# Designing a nanobody against ribonuclease VapC

The target is ribonuclease VapC from Alphaproteobacteria: MIAIDTNIVVRLLTRDEAQWARAHALVRDNEVFVASTVVLEADWVLRSVHRYARQEIVRALEMFSRLPRVRFQEPERVAAALQMAGEGVDLADALHLAAADGCEALVTFDRRFARLAAGARPPVREP

The starting nanobody, numbered sequentially along its chain: EVQLVESGGGVVQPGGSLRLSCVASRISSSLLRVAWYRQTPGNQRDWLATIGVLGDTDYADSVKGRFTVSRDNAKNTVYLQMNSLRPEDTALYYCRDDINDYWGQGTLVTVSS

Modelled complex:
């Protein structure tokens, strides 16, 4: 099993043909591990640098996570975060909430996040 | 086992249009990157178009402006819209899962009067 970084993930999901073949060979020939920090960074890079729509990024990461030779760190937490992001929560916020499992609350200044995550566990509240 | 199923082929007059579909039998196992190819008897398969999961596309010069590849991620389906069809577009059309190297069985397109 090898770990892959954000650049490998981004090259797999985009249309850079020269680098795609090299990145594809890694997933073809190895079991690959994707850390939660890589998922978070890939979301930011695809959204902020490449300007993809939020919904398309969430769908792409979800489909990538289902490849038979791809293993996400804490896959149940990341899957829950991707599902919440598919319902309109920013993926970064959803990942933070999933990581807060077992805490009494996630506290934020972001009123929109607290409202969208109403009913979530742990509760999301303002200070 | 993953199977890709093409559909939408048929007989059409020159200048006509067809829309082909490519559907994966298992939602979780394909369509991250999909390419369309076509093949005439005695020849190798010719690449036509590619679409990635994020919607990026590329086209062979021979079909650019006439063919459009698109996807519906909710239906796990990729489409090839073929407009302004010519007799030389007559071929067996395949979709391919570029990640897993799977091919469909093909759908026949015949352009004739």
């Amino acid at each position: 099993m090898i770990a892959i970084d954000t650049n490998i993930v981004v090259r797999l999901l985009t249309r850079d043909e020269a680098q795609w073949a090299r990145a594809h060979a890694l997933v073809r020939d190895n079991e690959v591990f994707v850390a939660s920090t890589v998922v978070l960074e890939a979301d930011w890079v695809l959204r902020s640098v490449h300007r993809y729509a939020r919904q398309e990024i969430v769908r792409a990461l979800e489909m990538f996570s289902r490849l038979p030779r791809v293993r996400f760190q804490e896959p149940e937490r990341v899957a829950a975060a991707l599902q919440m992001a598919g319902e309109g929560v920013d993926l970064a916020d959803a990942l933070h909430l999933a990581a807060a499992d077992g805490c009494e609350a996630l506290v934020t200044f972001d009123r929109r996040f607290a409202r969208l995550a109403a009913g979530a566990r742990p509760p999301v509240r303002e200070p | 086992e993953v199977q890709l199923v093409e559909s939408g082929g048929g007989v059409v007059q020159p200048g006509g249009s067809l829309r082909l579909s490519c559907v994966a039998s298992r939602i979780s196992s394909s369509l991250l990157r999909v390419a369309w190819y076509r093949q005439t008897p005695g020849n190798q398969r010719d690449w036509l178009a590619t679409i990635g999961v994020l919607g990026d596309t590329d086209y062979a010069d021979s079909v650019k402006g006439r063919f459009t590849v698109s996807r519906d991620n909710a239906k796990n389906t990729v489409y090839l819209q073929m407009n302004s069809l010519r007799p030389e577009d007559t071929a067996l059309y395949y979709c391919r899962d570029d990640i897993n190297d799977y091919w469909g069985q093909g759908t026949l397109v015949t352009v004739s009067s």

All structures and outcomes here are computed by a model: plausible, but untested by experiment.

## 1. R33Y

The binder's R33, in CDR1, forms a salt bridge with target E17 and rests against W20. What happens when it becomes tyrosine?

Prediction: The mutation impairs binding. Y33 hydrogen-bonds to the target backbone at L12, L13 and R15, but the E17 bridge disappears, as does one from binder D58 to R15. Those charge pairs may outweigh the new bonds.

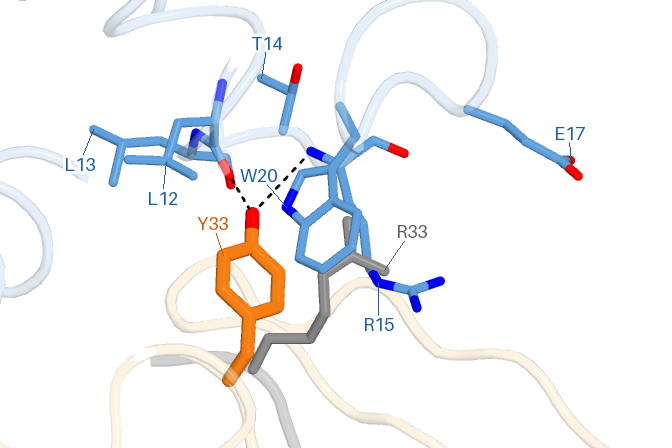
R33Y near target L12, R15, E17 and W20, with the old side chain gray, the new one orange and target residues blue. These views use one predicted model apiece and draw its polar contacts as dashes; the text follows the consensus of the predictions, so the two can differ.

## 2. I99M/N100Y

In CDR3, I99 lies against target W20 and L67, its backbone bonded to H24, while N100 has no lasting contact. How do methionine and tyrosine compare?

Prediction: This mutant is a better predicted binder and becomes the working design. M99 keeps the backbone bond and now packs against H24 and V27; Y100 reaches P68. Wider nonpolar contact probably helps, though either mutation could be responsible.

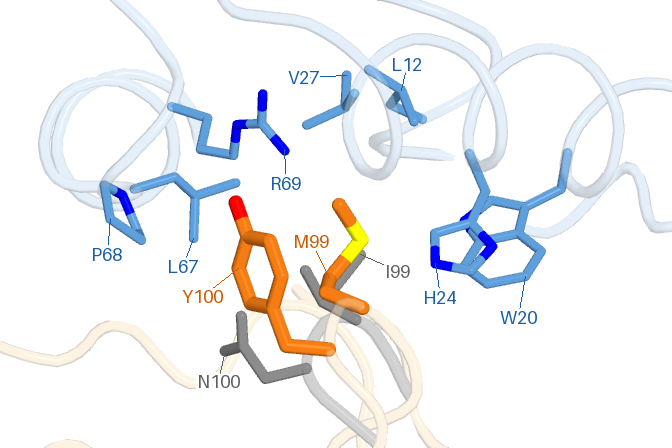
I99M/N100Y beside target W20, H24, V27, L67 and P68.

## 3. L54I/D56L/T57S

In CDR2, L54 nestles among target L13, L46, Y52, E56, I57 and A60. Binder D56 touches R15 and hydrogen-bonds to Y52, and T57 grazes R15. What follows from changing all three?

Prediction: The complex is strongly destabilized. I54 retains only Y52 and A60, L56 cannot make the hydrogen bond, and S57 has no stable contact. Isoleucine's earlier branch may fit the pocket badly, but the lost bond could also matter.

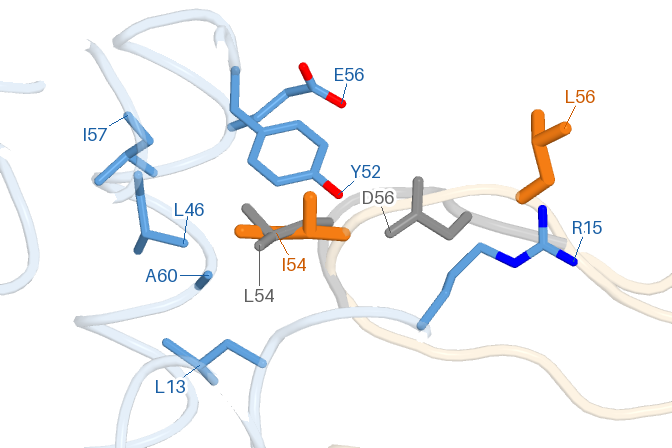
L54I and D56L near target L13, R15, L46, Y52 and A60.

## 4. R33K/L54I/D98T

R33 pairs with target E17, L54 fills its pocket, and CDR3's D98 touches W20 and bonds through its backbone to H24. What do these substitutions do together?

Prediction: By the model, this mutant is far less likely to bind. It finds no reliable pose, so contacts cannot explain the result. L54I recurs from mutant 3, making it a suspect without isolating it.

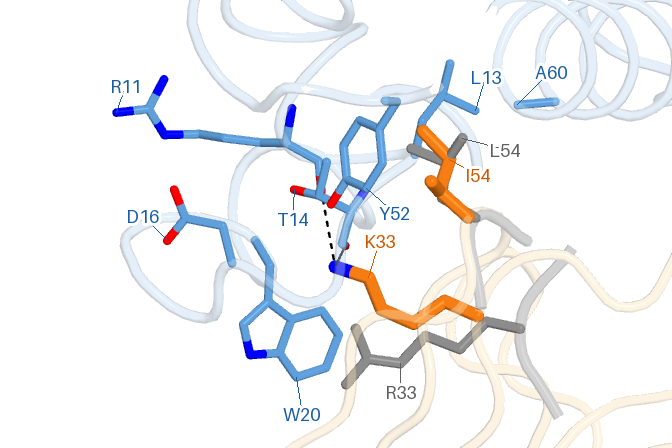
L54I and R33K with target L13, W20, Y52 and A60.

## 5. R33N

The binder's R33 still contacts target E17 and W20. How does a short, neutral amide fare there?

Prediction: Binding is impaired, so arginine stays. N33 touches only R15. Binder D98 gains a salt bridge to R15, but D56 and D58 stop packing against it, and L54 trades L46 for T14. This rearrangement apparently fails to repay what arginine supplied.

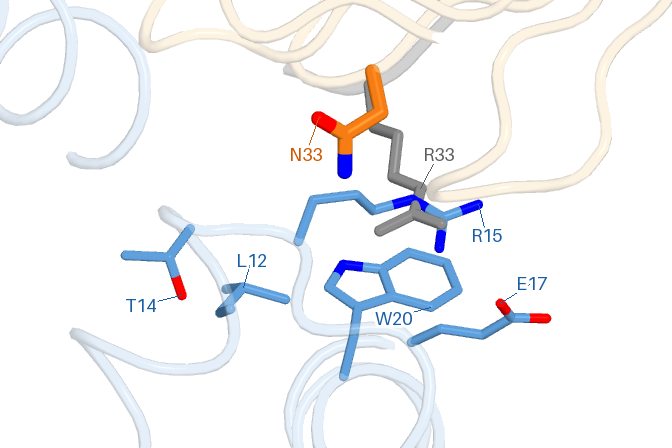
R33N among target L12, T14, R15, E17 and W20.

## 6. S28G/S30P/D98E

In CDR1, S28 brushes target R66, and S30 touches M63 and hydrogen-bonds to its backbone. D98 contacts W20 and H24. Which way does this trio move the design?

Prediction: It stabilizes the complex and becomes the working design. G28 makes a backbone hydrogen bond to R66, P30 packs against M63 and R66, and E98 keeps aspartate's contacts. Binder Y100 also gains L67. Flexible glycine and rigid proline may shape CDR1 to the target helix, although their contributions are not separated from E98's.

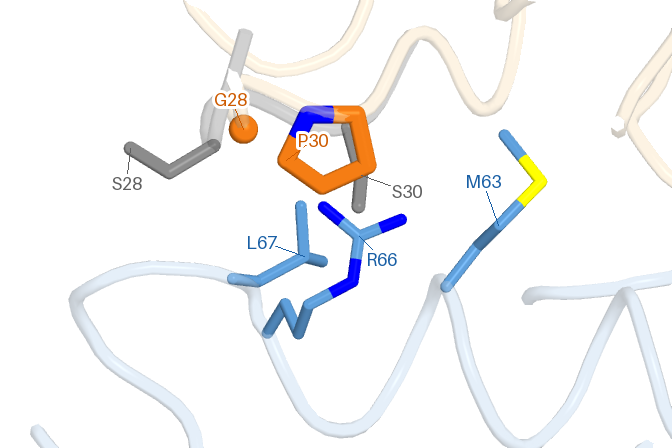
S30P and S28G beside target M63, R66 and L67.

## 7. Y100H

The binder's Y100 lies against target L67 and P68. What does a different ring do?

Prediction: The histidine mutant is a poorer predicted binder. H100 only skims those residues, suggesting that a smaller, more polar ring covers this nonpolar patch less well.

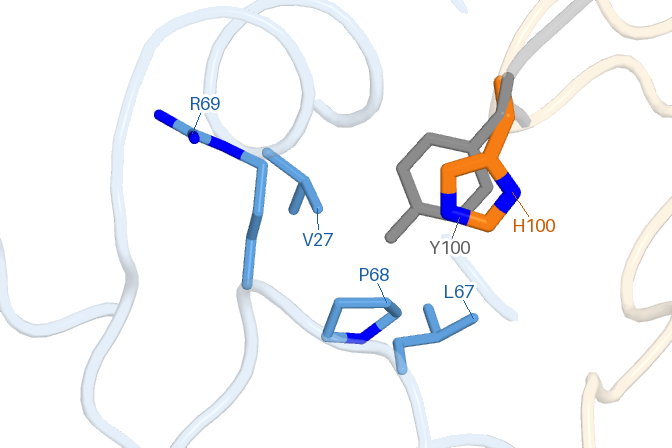
Y100H near target V27, L67, P68 and R69.

## 8. P30L/L54N/Y100L

P30 meets target M63 and R66, L54 sits between L13, Y52 and their neighbors, and Y100 covers L67 and P68. What is the effect of replacing all three?

Prediction: Binding is severely impaired, and the model settles on no dependable pose. A polar amide in the largely hydrophobic pocket is one possible cause, but all three loops change at once.

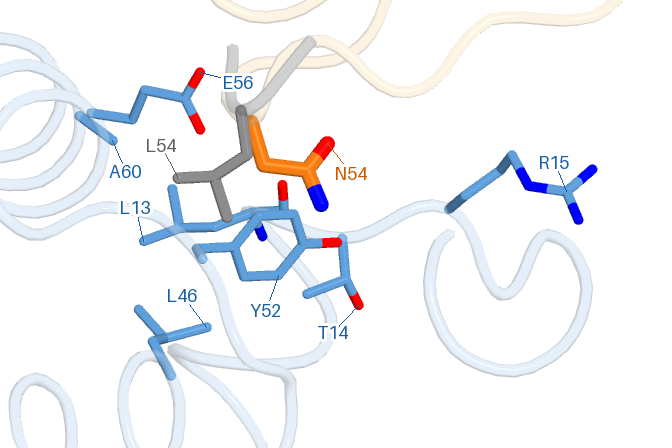
L54N laid onto the earlier design's pose, near target L13, L46, Y52 and A60.

## 9. S29N

The binder's S29, in CDR1, makes only glancing contact with target R66. Does asparagine make a difference?

Prediction: Binding is essentially unchanged, and serine stays. N29 has no persistent contact, so little seems to be gained or lost.

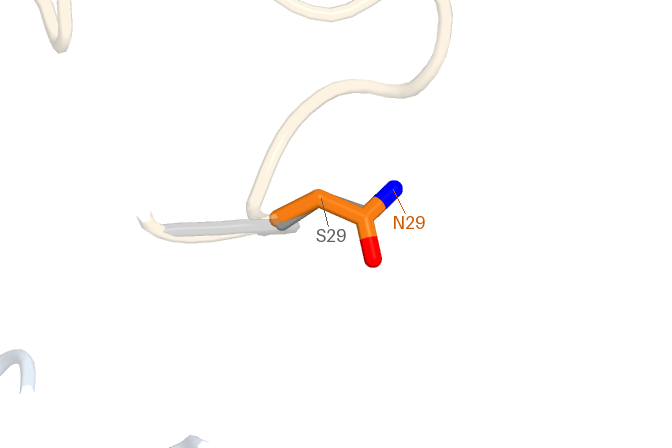
S29N, with no target residue close enough to be drawn.

## 10. T57N/Y100V

T57 sits at the fringe of target R15, while Y100 rests on L67 and P68. How do asparagine and valine compare?

Prediction: The model finds this mutant less likely to bind. N57 remains marginal, V100 only grazes H24 and L67, and binder L54 loses target L46 and I57. Removing the large ring is the likelier cause, in line with mutant 7.

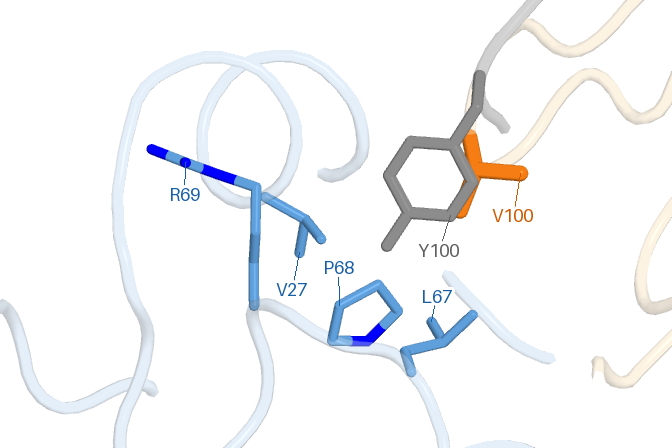
Y100V near target V27, L67, P68 and R69.

## 11. R33N/G52S/D56N

R33 contacts target E17 and W20. In CDR2, G52 has no regular partner, and D56 touches target R15 and hydrogen-bonds to target Y52. What do three small, neutral polar residues bring?

Prediction: Together they improve binding and enter the working design. N33, S52 and N56 hydrogen-bond to the target backbone at L12, L13 and T14, respectively. N56 keeps the bond to target Y52, and binder E98 gains a salt bridge with R15.

R33N alone was unfavorable in an earlier background, so context matters. A network along this exposed backbone plausibly compensates for losing the E17 bridge.

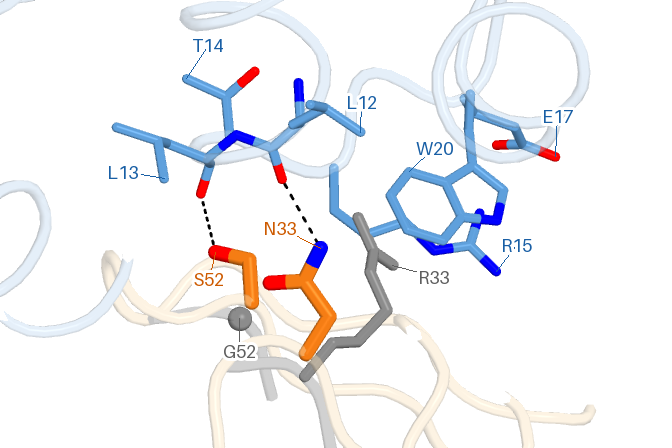
R33N and G52S along target L12, L13, T14 and R15.

## 12. E98D/D101R

E98 pairs with target R15 and contacts W20 and H24. Nearby in CDR3, D101 brushes H24 and R28. What comes of shortening one acid and reversing the other's charge?

Prediction: The mutant is a much poorer predicted binder. D98 touches only H24, and R101 holds no steady contact. The lost R15 bridge may be costly, and a positive charge near target R28 could add repulsion.

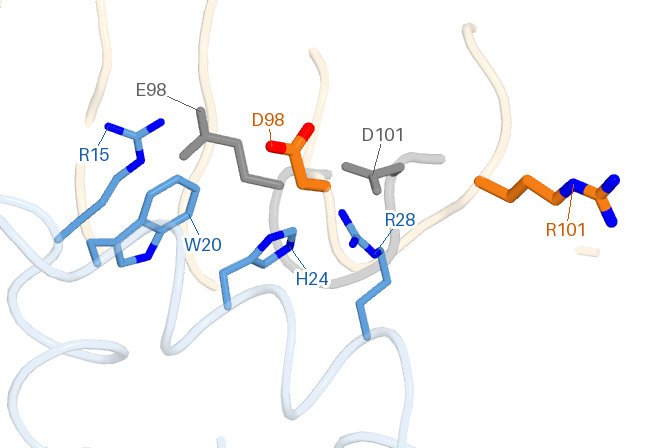
E98D/D101R with target R15, W20, H24 and R28.

## 13. S29Y

The binder's S29 now has no consistent contact with the target. What happens with tyrosine here?

Prediction: The complex is stabilized, and Y29 joins the working design. Its ring packs against target L67 and P68, and binder P30 also gains L67. Tyrosine appears large enough to reach a nonpolar patch that serine and asparagine miss.

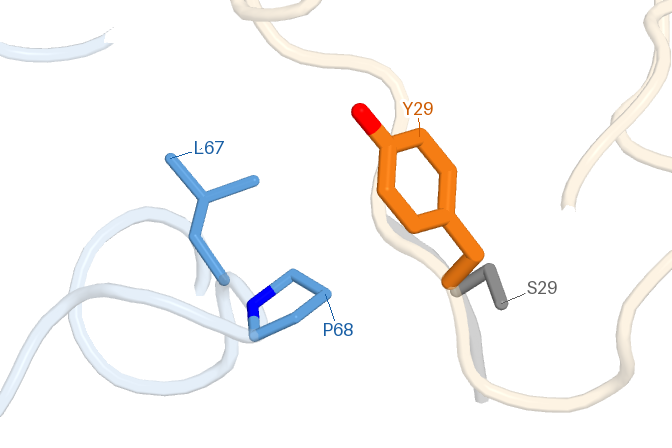
S29Y beside target L67 and P68.

## 14. P30Y/Y100N

P30 touches target M63, R66 and L67. Y100 now spans V27, L67, P68 and R69, hydrogen-bonding to the R69 backbone. What if the binder gains a tyrosine at one site and gives one up at the other?

Prediction: This mutant is much less likely to bind, by the model. Y30 hydrogen-bonds to R66, but binder G28 loses its own bond there. N100 hardly reaches L67, which binder positions 29 and 30 both release. Uncovering that patch probably contributes.

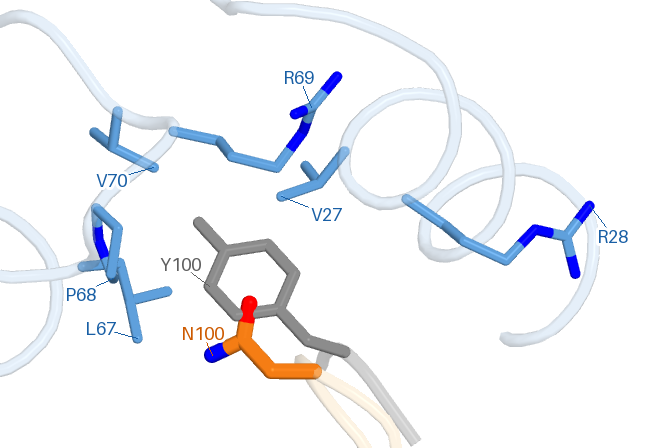
Y100N near target V27, L67, P68 and R69.

## 15. Y100A

Y100 covers the target from V27 to the L67–R69 loop. What does trimming it to a methyl group do?

Prediction: The complex is destabilized. A100 keeps no lasting contact, and this single mutation points to the tyrosine side chain itself as a contributor. The drop is smaller than in mutant 14, where position 30 changed too.

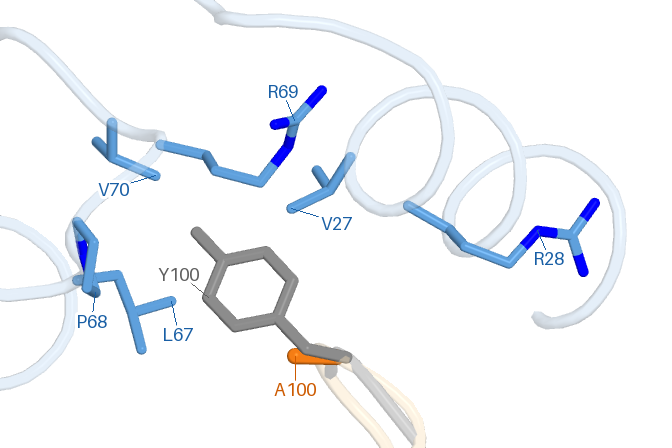
Y100A near target V27, L67, P68 and R69.

## 16. P30E/L32Y/E98G

In CDR1, P30 and L32 share target M63 and L67, with P30 also on R66 and L32 on F64. E98 engages R15, W20 and H24. How does the binder respond to these replacements?

Prediction: Binding is greatly impaired, and no trustworthy pose emerges. Charge beside a hydrophobic patch, crowding at position 32 and the missing salt bridge are all possible causes that cannot be told apart.

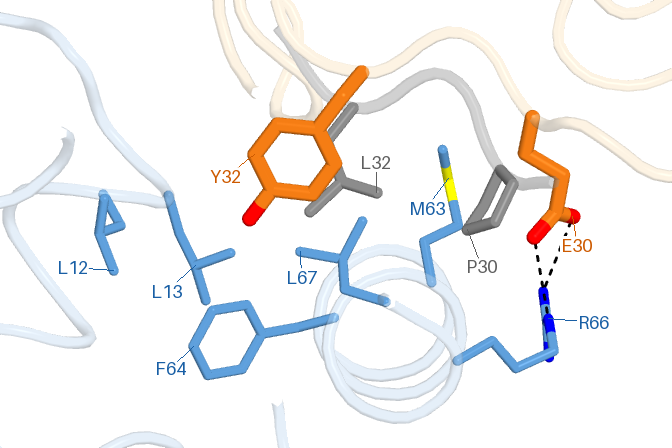
L32Y and P30E near target M63, F64, R66 and L67.

## 17. D101E

The binder's D101 now hydrogen-bonds to target H24. What does one extra methylene change?

Prediction: This is about as good a predicted binder, and aspartate stays. E101 packs against H24 and forms a salt bridge with R28 but gives up the hydrogen bond, apparently an even trade.

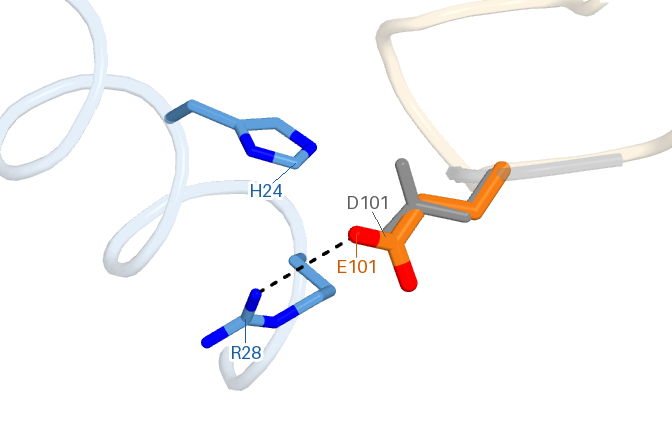
D101E beside target H24 and R28.

## 18. S52Y/V53Y/M99W

In CDR2, S52 touches target R15, and V53 meets L13, A60 and M63. M99 contacts L12, W20, H24 and L67. What is the result of three large aromatic residues?

Prediction: The complex is markedly destabilized. The tyrosines keep the old contacts, and Y53 adds a bond to the L13 backbone. W99 reaches V27 and F64 but leaves W20. Meanwhile, binder Y29 loses L67, L32 loses F64, and N33 loses its bond to L12. The added bulk may displace CDR1.

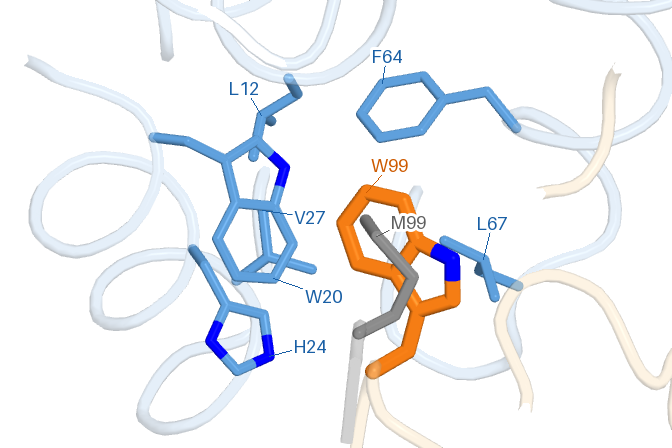
M99W among target L12, W20, H24, V27, F64 and L67.

## What the target wants

The best design is mutant 13, carrying S28G/S29Y/S30P/R33N/G52S/D56N/D98E/I99M/N100Y. It is a far better predicted binder than the start, with a confidently modelled interface.

Its sequence is: EVQLVESGGGVVQPGGSLRLSCVASRIGYPLLNVAWYRQTPGNQRDWLATISVLGNTDYADSVKGRFTVSRDNAKNTVYLQMNSLRPEDTALYYCRDEMYDYWGQGTLVTVSS

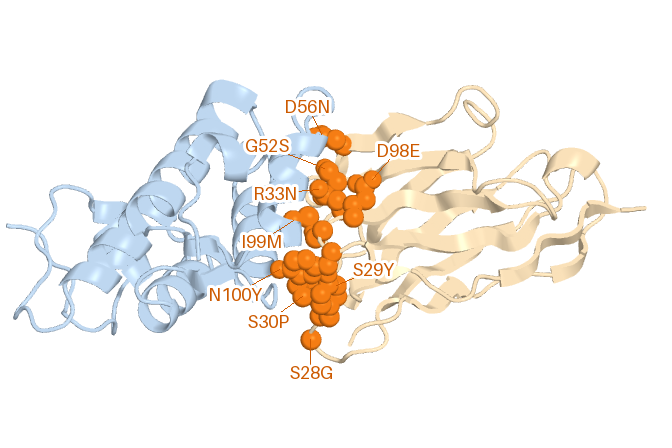
The final complex, with the target pale blue, the binder pale orange and side chains that differ from the start as orange spheres.

The predictions favor broad cover of the target's nonpolar surface around M63, F64, L67 and P68. Tyrosines at binder positions 29 and 100 have the clearest support, each from single mutations. P30, L32 and M99 complete that cover, while G28 bonds to target R66.

In CDR2, the model favors keeping the aliphatic V53 and L54 against target L13 and A60. Along the target's L12–R15 stretch, it favors small polar residues at binder positions 33, 52 and 56, introduced as a set. Glutamate at binder position 98 pairs with target R15, and either acid serves at 101.

The predictions argue against shrinking Y100, changing R33 alone to tyrosine or asparagine, and crowding positions 52, 53 and 99 with aromatics. Replacing L54 or E98, or putting a positive charge at 101, also looks risky, though those mutations appear only in combinations.